# Reading mutations in a minibinder against a RidA family protein

The target is a RidA family protein from Actinomycetota.

Target sequence: MNQVIAPAGVSLPAANYALAIGTTGAARWLHTAGIVGGDADGVVPPTIGEQARNIWRTIGKLLEEASMPVASIVAVTTYVVAAPDLEDRLAAVMQERDRFVESHLAASTLVTVPRLVREEWFVEIAVIAAR

Starting binder sequence: GLTEKEKITQELSEVAEELAEMRKESENPEMKKIIDQFIQQIKNFQKFIASSSNSPPMRDYFKLFLKNTKKRLEETKELKKEYEEEDKKKKKKN

Predicted structure:
Amino acid sequence: MNQVIAPAGVSLPAANYALAIGTTGAARWLHTAGIVGGDADGVVPPTIGEQARNIWRTIGKLLEEASMPVASIVAVTTYVVAAPDLEDRLAAVMQERDRFVESHLAASTLVTVPRLVREEWFVEIAVIAAR
Amino acid sequence: GLTEKEKITQELSEVAEELAEMRKESENPEMKKIIDQFIQQIKNFQKFIASSSNSPPMRDYFKLFLKNTKKRLEETKELKKEYEEEDKKKKKKN
């Protein structure tokens, strides 16, 4: 069972995520690698939003293969390559996450990095799911 | 006319007001805690809107947050019904 943990006396998130998810008695776990934004043919689109959308499509397929619903996602880790238009990049990335998870709350880490392994990669996302 | 940021902030305030009314109607402490946390997250996002740019990507993100918040409000209404049914069963049993 997955439960949002939100004690009194702590600052709550502004965005659509939880500070902590407590998991008890999970029979099944999924840990993904960091997923990058190439499509099925390995083509990396030119915008961070398109890359993020491809990443969530891949995560959706991984969850489906593992028989795990979106509601089983307990943690999301996101790396965004810093750029002069960082605010718009973060909006695009958060928009694609929230399009996929909708009202579901998972723990979340989102940080900026100078560069990912390849120059054309602007975003990398990993999830953990439990049910 | 209100700007788009002002319209979204106003709609979020309307959701928070509805949650506040639900809180007054609830007797269950856990339900009250859930509602309080939801209201606080809405207020925190309104601060984020106020400090953010008005670029098209930011506006699109604000609109999506509002849409998902309305969905979460409906889910919270259903959860409140479930707590009320559980409380009625406990009162009948006792």

All structures, and all verdicts on whether a mutation strengthens, weakens or preserves binding, come from computation rather than measurement.

## D60E and L64I

What do D60E and L64I, in the binder's third helix, do to the starting design, which serves as the first reference?

Prediction: The variant binds about as tightly, and the reference stays. Binder residue 60 only grazes target Q95 with either acidic side chain. Isoleucine keeps L64's packing on target D98 and R99 but loses Q95, apparently at little cost.

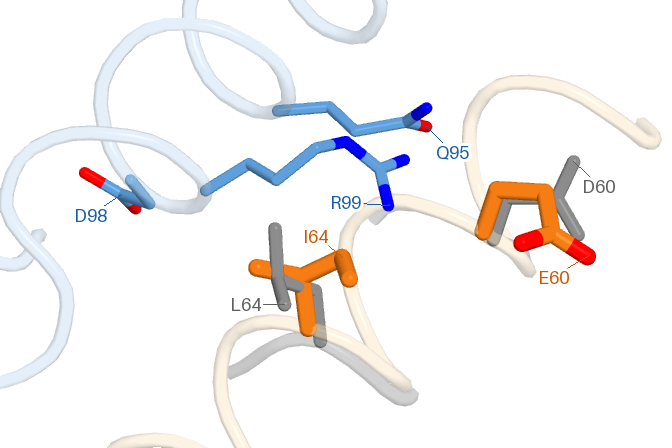
L64I and D60E beside Q95, D98 and R99, with old side chains gray, new ones orange and target residues blue. Each close-up shows one of several predicted models, with close polar atoms joined by dashes; the discussion ignores those that don't recur across predictions.

## Q37E and Y61F

How does the binder respond to Q37E in helix 2 and Y61F in helix 3?

Prediction: Binding is essentially unchanged, so neither mutation is kept. Glutamate loses Q37's hydrogen bond to the target's A6 backbone, while packing on A6 and L12. Phenylalanine rests on target M94 and Q95 just as tyrosine does, suggesting that the ring matters more here than the hydroxyl.

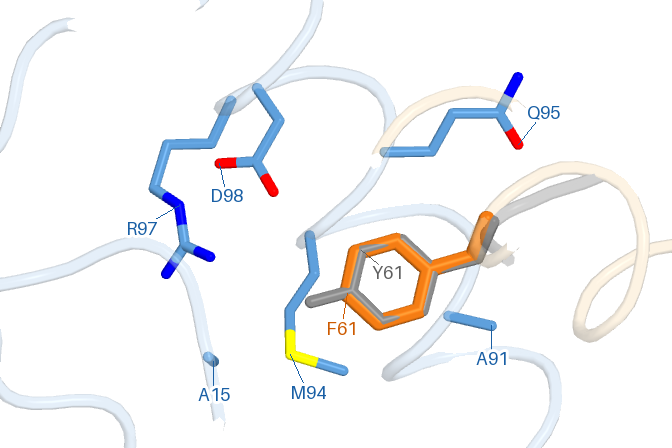
Y61F among target residues A91, M94, Q95 and D98.

## F45I and R72I

What happens when F45I in helix 2 joins R72I in helix 3?

Prediction: The variant binds much more weakly. Residue 45 still touches target A14, but I72 keeps only S103, whereas the longer arginine also reaches target L105. Binder Q41 loses its hydrogen bond to the target's Y17 backbone too. Shorter, branched side chains may fit these loops poorly, though either mutation could be responsible.

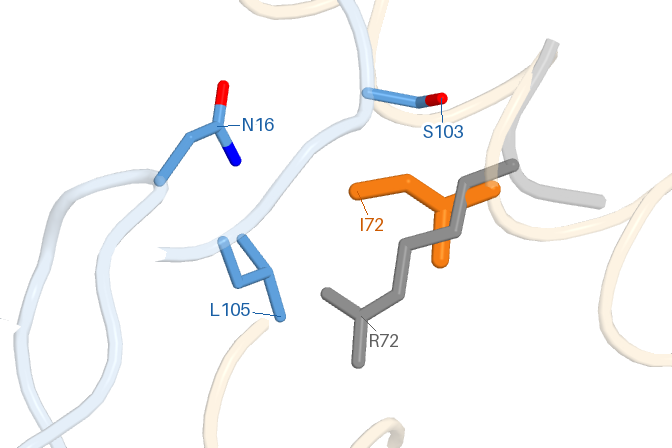
R72I near target N16, S103 and L105.

## M58I and F65I

How do M58I and F65I, both in helix 3, affect binding?

Prediction: The binder holds more weakly. Residue 58 still packs on target E87 and A91, while residue 65 loses its light touch on target A14, A15 and N16. Binder F45 gains packing on A15 and N16, and binder Y61 a hydrogen bond to target D98. These gains apparently fail to compensate as Q41 again loses its bond to Y17.

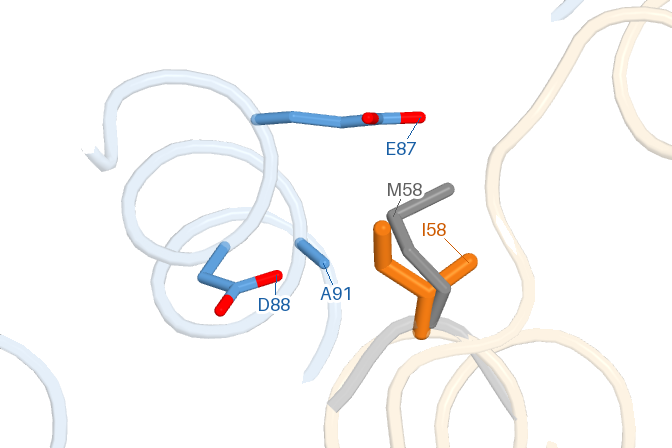
M58I next to target E87, D88 and A91.

## S55D and F65Y

What follows from S55D, in the loop between binder helices 2 and 3, together with F65Y?

Prediction: Binding becomes weaker. S55 hydrogen-bonds to target D88, whereas aspartate loses that bond and brings a negative charge close to target E87 and D88. Repulsion is the likely explanation, since Y65 skims the target's A14 to N16 stretch much as phenylalanine does.

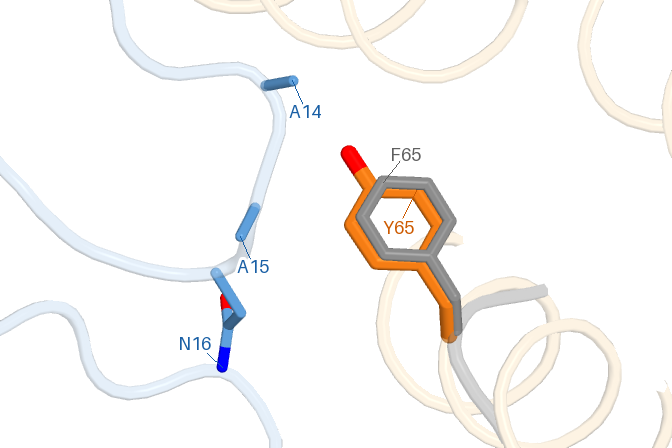
F65Y alongside target A14, A15 and N16.

## Q37N and Q41Y

How does the design fare with Q37N and Q41Y in helix 2?

Prediction: It binds more tightly and becomes the reference. N37 gives up target A6 and packs on L12. Y41 preserves glutamine's hydrogen bond to the target's Y17 backbone and adds packing on L12 and P13, whose nonpolar surfaces plausibly suit a ring. Binder R72 also gains hydrogen bonds to target N16 and the S103 backbone. Neither mutation is tested alone, so the credit belongs to the pair.

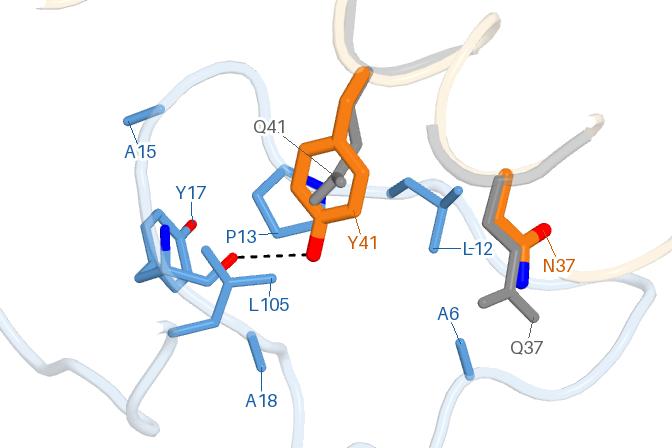
Q41Y and Q37N with target A6, L12, P13, Y17 and L105.

## D60N and E75Y

What is the effect of D60N with E75Y in helix 3?

Prediction: The variant binds more weakly than the new reference. Residue 60 still only brushes target Q95. E75 hydrogen-bonds to target S103, but tyrosine finds no lasting contact. Binder K71 also loses its packing on S103, and R72 its newly gained hydrogen bonds, so the glutamate may help hold this polar cluster together.

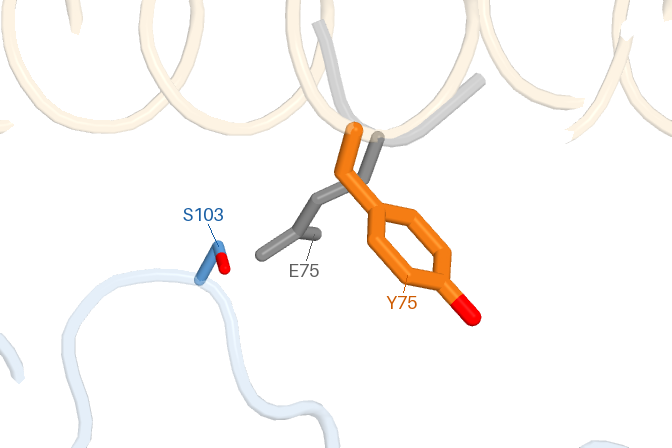
E75Y near target S103.

## S55P and R72H

What do S55P in the loop and R72H in helix 3 do together?

Prediction: Binding is far weaker, and the variant cannot be placed reliably on the target, leaving its contacts unknown. Proline lacks the hydroxyl that S55 offers target D88, and it constrains the backbone. Histidine is shorter than the arginine that reaches target N16, S103 and L105. Either change might unsettle the interface.

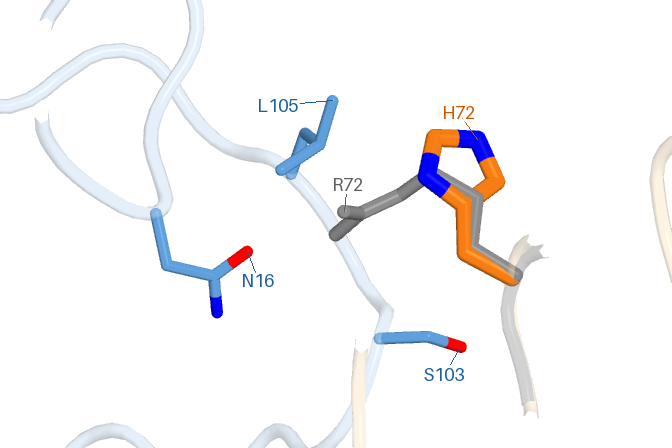
R72H with target N16, S103 and L105.

## P57R and L64F

How does helix 3 take P57R combined with L64F?

Prediction: The variant binds much more weakly. Arginine keeps P57's packing on target D88 and extends to A91 and A92, while F64 retains target Q95 and R99 but loses D98. These contacts hardly explain so large a drop. The bulkier side chains may keep the helix from seating well.

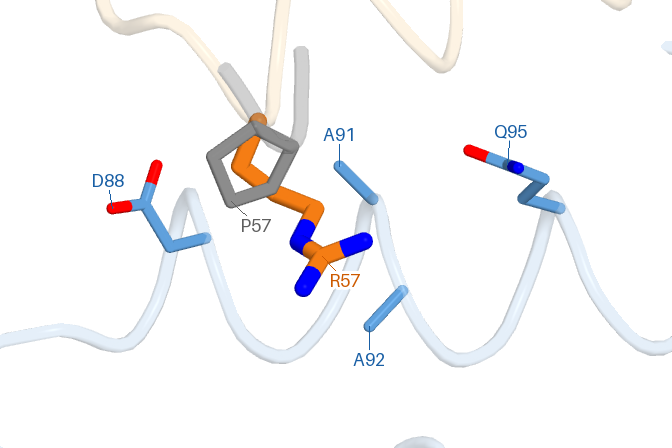
P57R beside target D88, A91, A92 and Q95.

## Y41F and K71Q

What happens with Y41F in helix 2 and K71Q in helix 3?

Prediction: Binding weakens. Lacking a hydroxyl, F41 loses the hydrogen bond to the target's Y17 backbone and shifts from L12 and P13 to A15 and N16. Neutral Q71 still packs on target S103 but cannot form lysine's salt bridge with E102. Both losses could contribute.

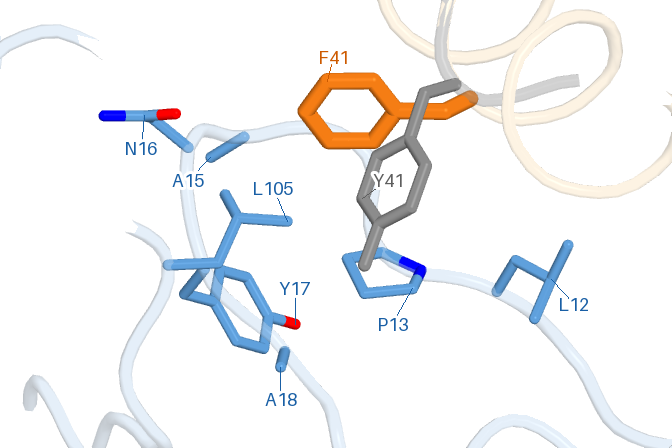
Y41F with target L12, P13, A15, N16 and Y17.

## Y41F and P57L

What if Y41F is paired with P57L, near the start of helix 3?

Prediction: This variant also binds more weakly. F41 makes the same move to target A15 and N16. Leucine packs on target D88 as proline does, though binder Y61 loses contact with target A91. The recurring shift suggests that tyrosine's hydroxyl holds its ring in place.

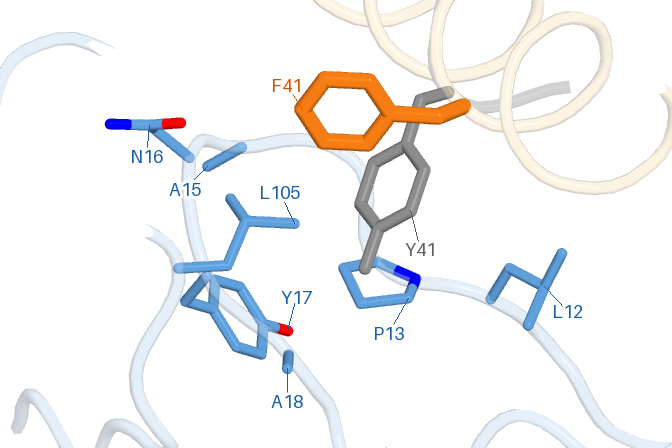
Y41F amid the target's L12 to A18 region and L105.

## S51K and N54S

How do S51K in helix 2 and N54S in the following loop affect binding?

Prediction: The variant binds more tightly and takes over as the reference. Neither position touches the target steadily, before or after, although binder Y41 gains packing on target Y17. Contacts at the mutated sites do not explain the gain, which may arise indirectly through loop shape or overall charge.

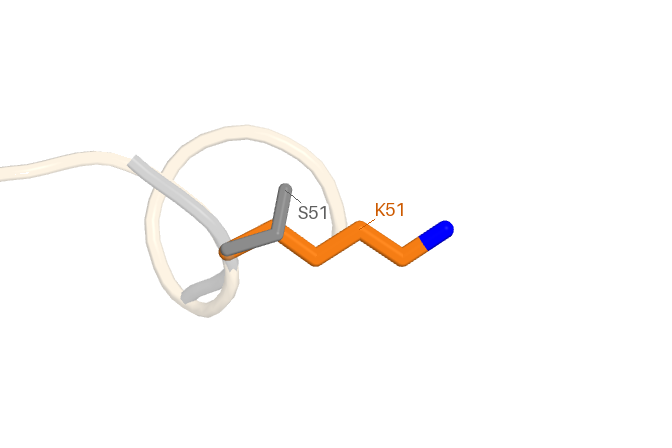
S51K, with no target residue close enough to be drawn.

## Y41Q and K89A

What results from Y41Q in helix 2 plus K89A late in helix 3?

Prediction: The binder holds more weakly. Glutamine preserves the hydrogen bond to the target's Y17 backbone but loses tyrosine's packing on L12, P13, Y17 and L105. Binder N44 also loses its bond to the target's P13 backbone. Residue 89 has no steady target contact in either form, so the missing ring is the likelier cause.

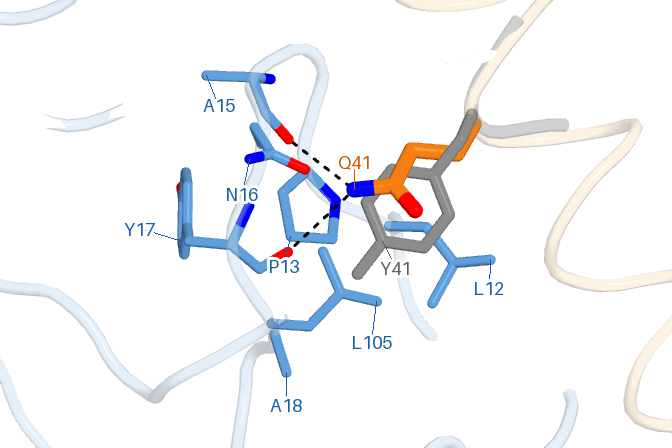
Y41Q with target L12, P13, Y17 and L105.

## Y41Q and D60G

How does Y41Q fare alongside D60G in helix 3?

Prediction: Binding is again weaker. Q41 keeps the Y17 hydrogen bond but packs only on target L12, and N44 loses its bond to P13. G60, like aspartate, only grazes target Q95. Binder F65 gains packing on target N16, apparently too little to replace the tyrosine.

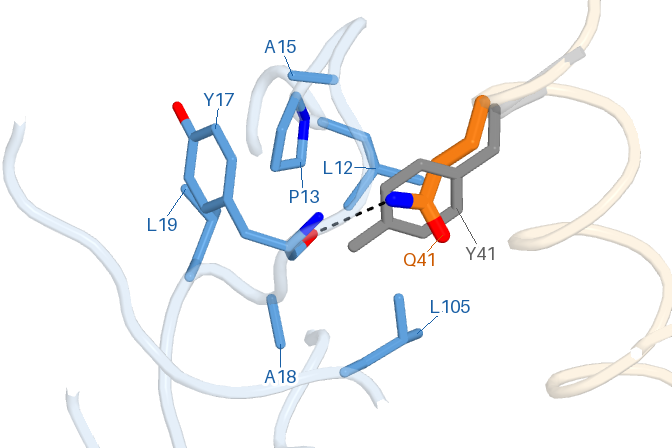
Y41Q near target L12, P13, A15, Y17 and L105.

## Y41Q and L64T

What does Y41Q do in the company of L64T in helix 3?

Prediction: The variant binds more weakly. Q41 loses the ring's packing and hydrogen-bonds to the target's A15 backbone instead of Y17, while N44 again loses its P13 bond. T64 hydrogen-bonds to target Q95 and packs on D98, giving up leucine's packing on Q95 and R99. The predicted weakening with different partners points to Y41Q as the common cause.

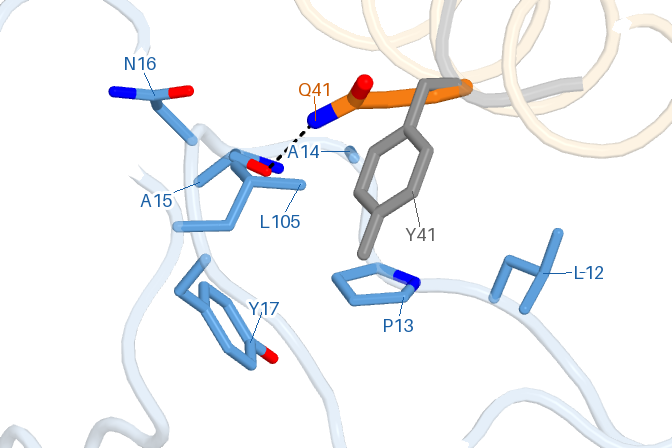
Y41Q beside target L12, P13, A15, N16 and Y17.

## L64T and F65Y

What is the effect of the helix 3 neighbors L64T and F65Y?

Prediction: Binding stays about level, and the reference stands. T64 hydrogen-bonds to target Q95 and packs on Q95 and D98, but loses R99. Y65 now hydrogen-bonds to the target's A14 backbone and packs on A15. Binder F45 gains packing on A14 while Y41 loses its packing on Y17, so gains and losses may cancel.

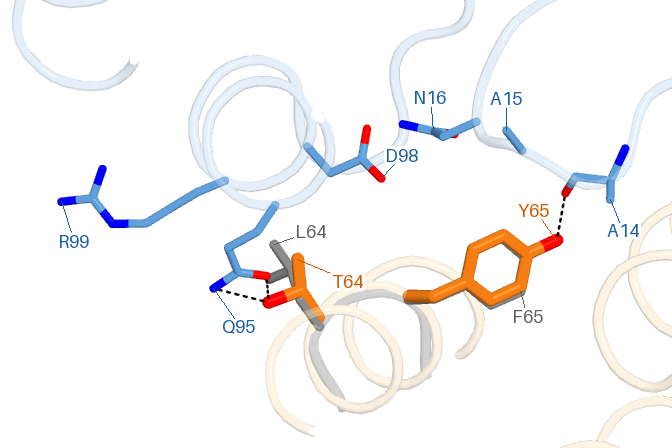
L64T and F65Y with target A14, A15, N16, Q95, D98 and R99.

## D60G and L64T

What happens when D60G and L64T sit a turn apart in helix 3?

Prediction: The variant binds more tightly and becomes the reference. Where aspartate only grazes target Q95, G60 hydrogen-bonds to it through the backbone. T64 trades leucine's R99 contact for a hydrogen bond to Q95, while still packing on Q95 and D98. Smaller residues may give Q95's amide room to engage the helix. Neither mutation is predicted to tighten binding with its earlier partners, so the benefit may depend on the combination.

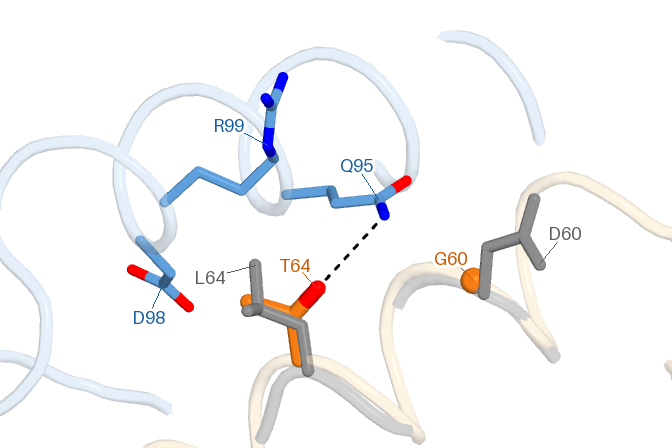
L64T and D60G next to target Q95, D98 and R99.

## The final design

The best design overall carries Q37N, Q41Y, S51K, N54S, D60G and L64T. It is predicted to bind far more tightly than the starting design, with a confidently modelled interface.

Final binder sequence: GLTEKEKITQELSEVAEELAEMRKESENPEMKKIIDNFIQYIKNFQKFIAKSSSSPPMRGYFKTFLKNTKKRLEETKELKKEYEEEDKKKKKKN

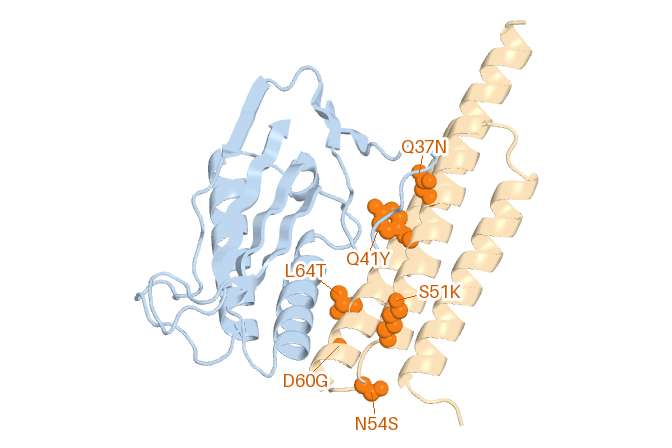
The whole final complex, with the target pale blue, the binder pale orange and side chains that differ from the start as orange spheres.

## What this target wants from a binder

At the target's L12 to Y17 loop, the predictions favor tyrosine at binder position 41, combining ring packing with a hydrogen bond to the target backbone. Binder N37 and Q40 pack on L12, and N44's amide bonds to the loop's backbone.

Along the target's E87 to D98 helix, they favor small hydroxyl side chains at binder positions 53 and 55, with P57, M58 and an aromatic residue at 61 supplying packing. Glycine at 60 with threonine at 64 suits target Q95. Away from the interface, K51 and S54 are favored as a pair.

At the target's E102 to L105 loop, the favored designs keep polar binder residues: N68 for backbone hydrogen bonds, positive K71 for E102, long R72 to span N16, S103 and L105, and E75 for S103.

The predictions argue against phenylalanine or glutamine at 41, negative charge or proline at 55, shorter side chains at 72, tyrosine at 75, and added bulk at 57 and 64 together. Because every variant carries paired mutations, these single-position lessons remain inferences.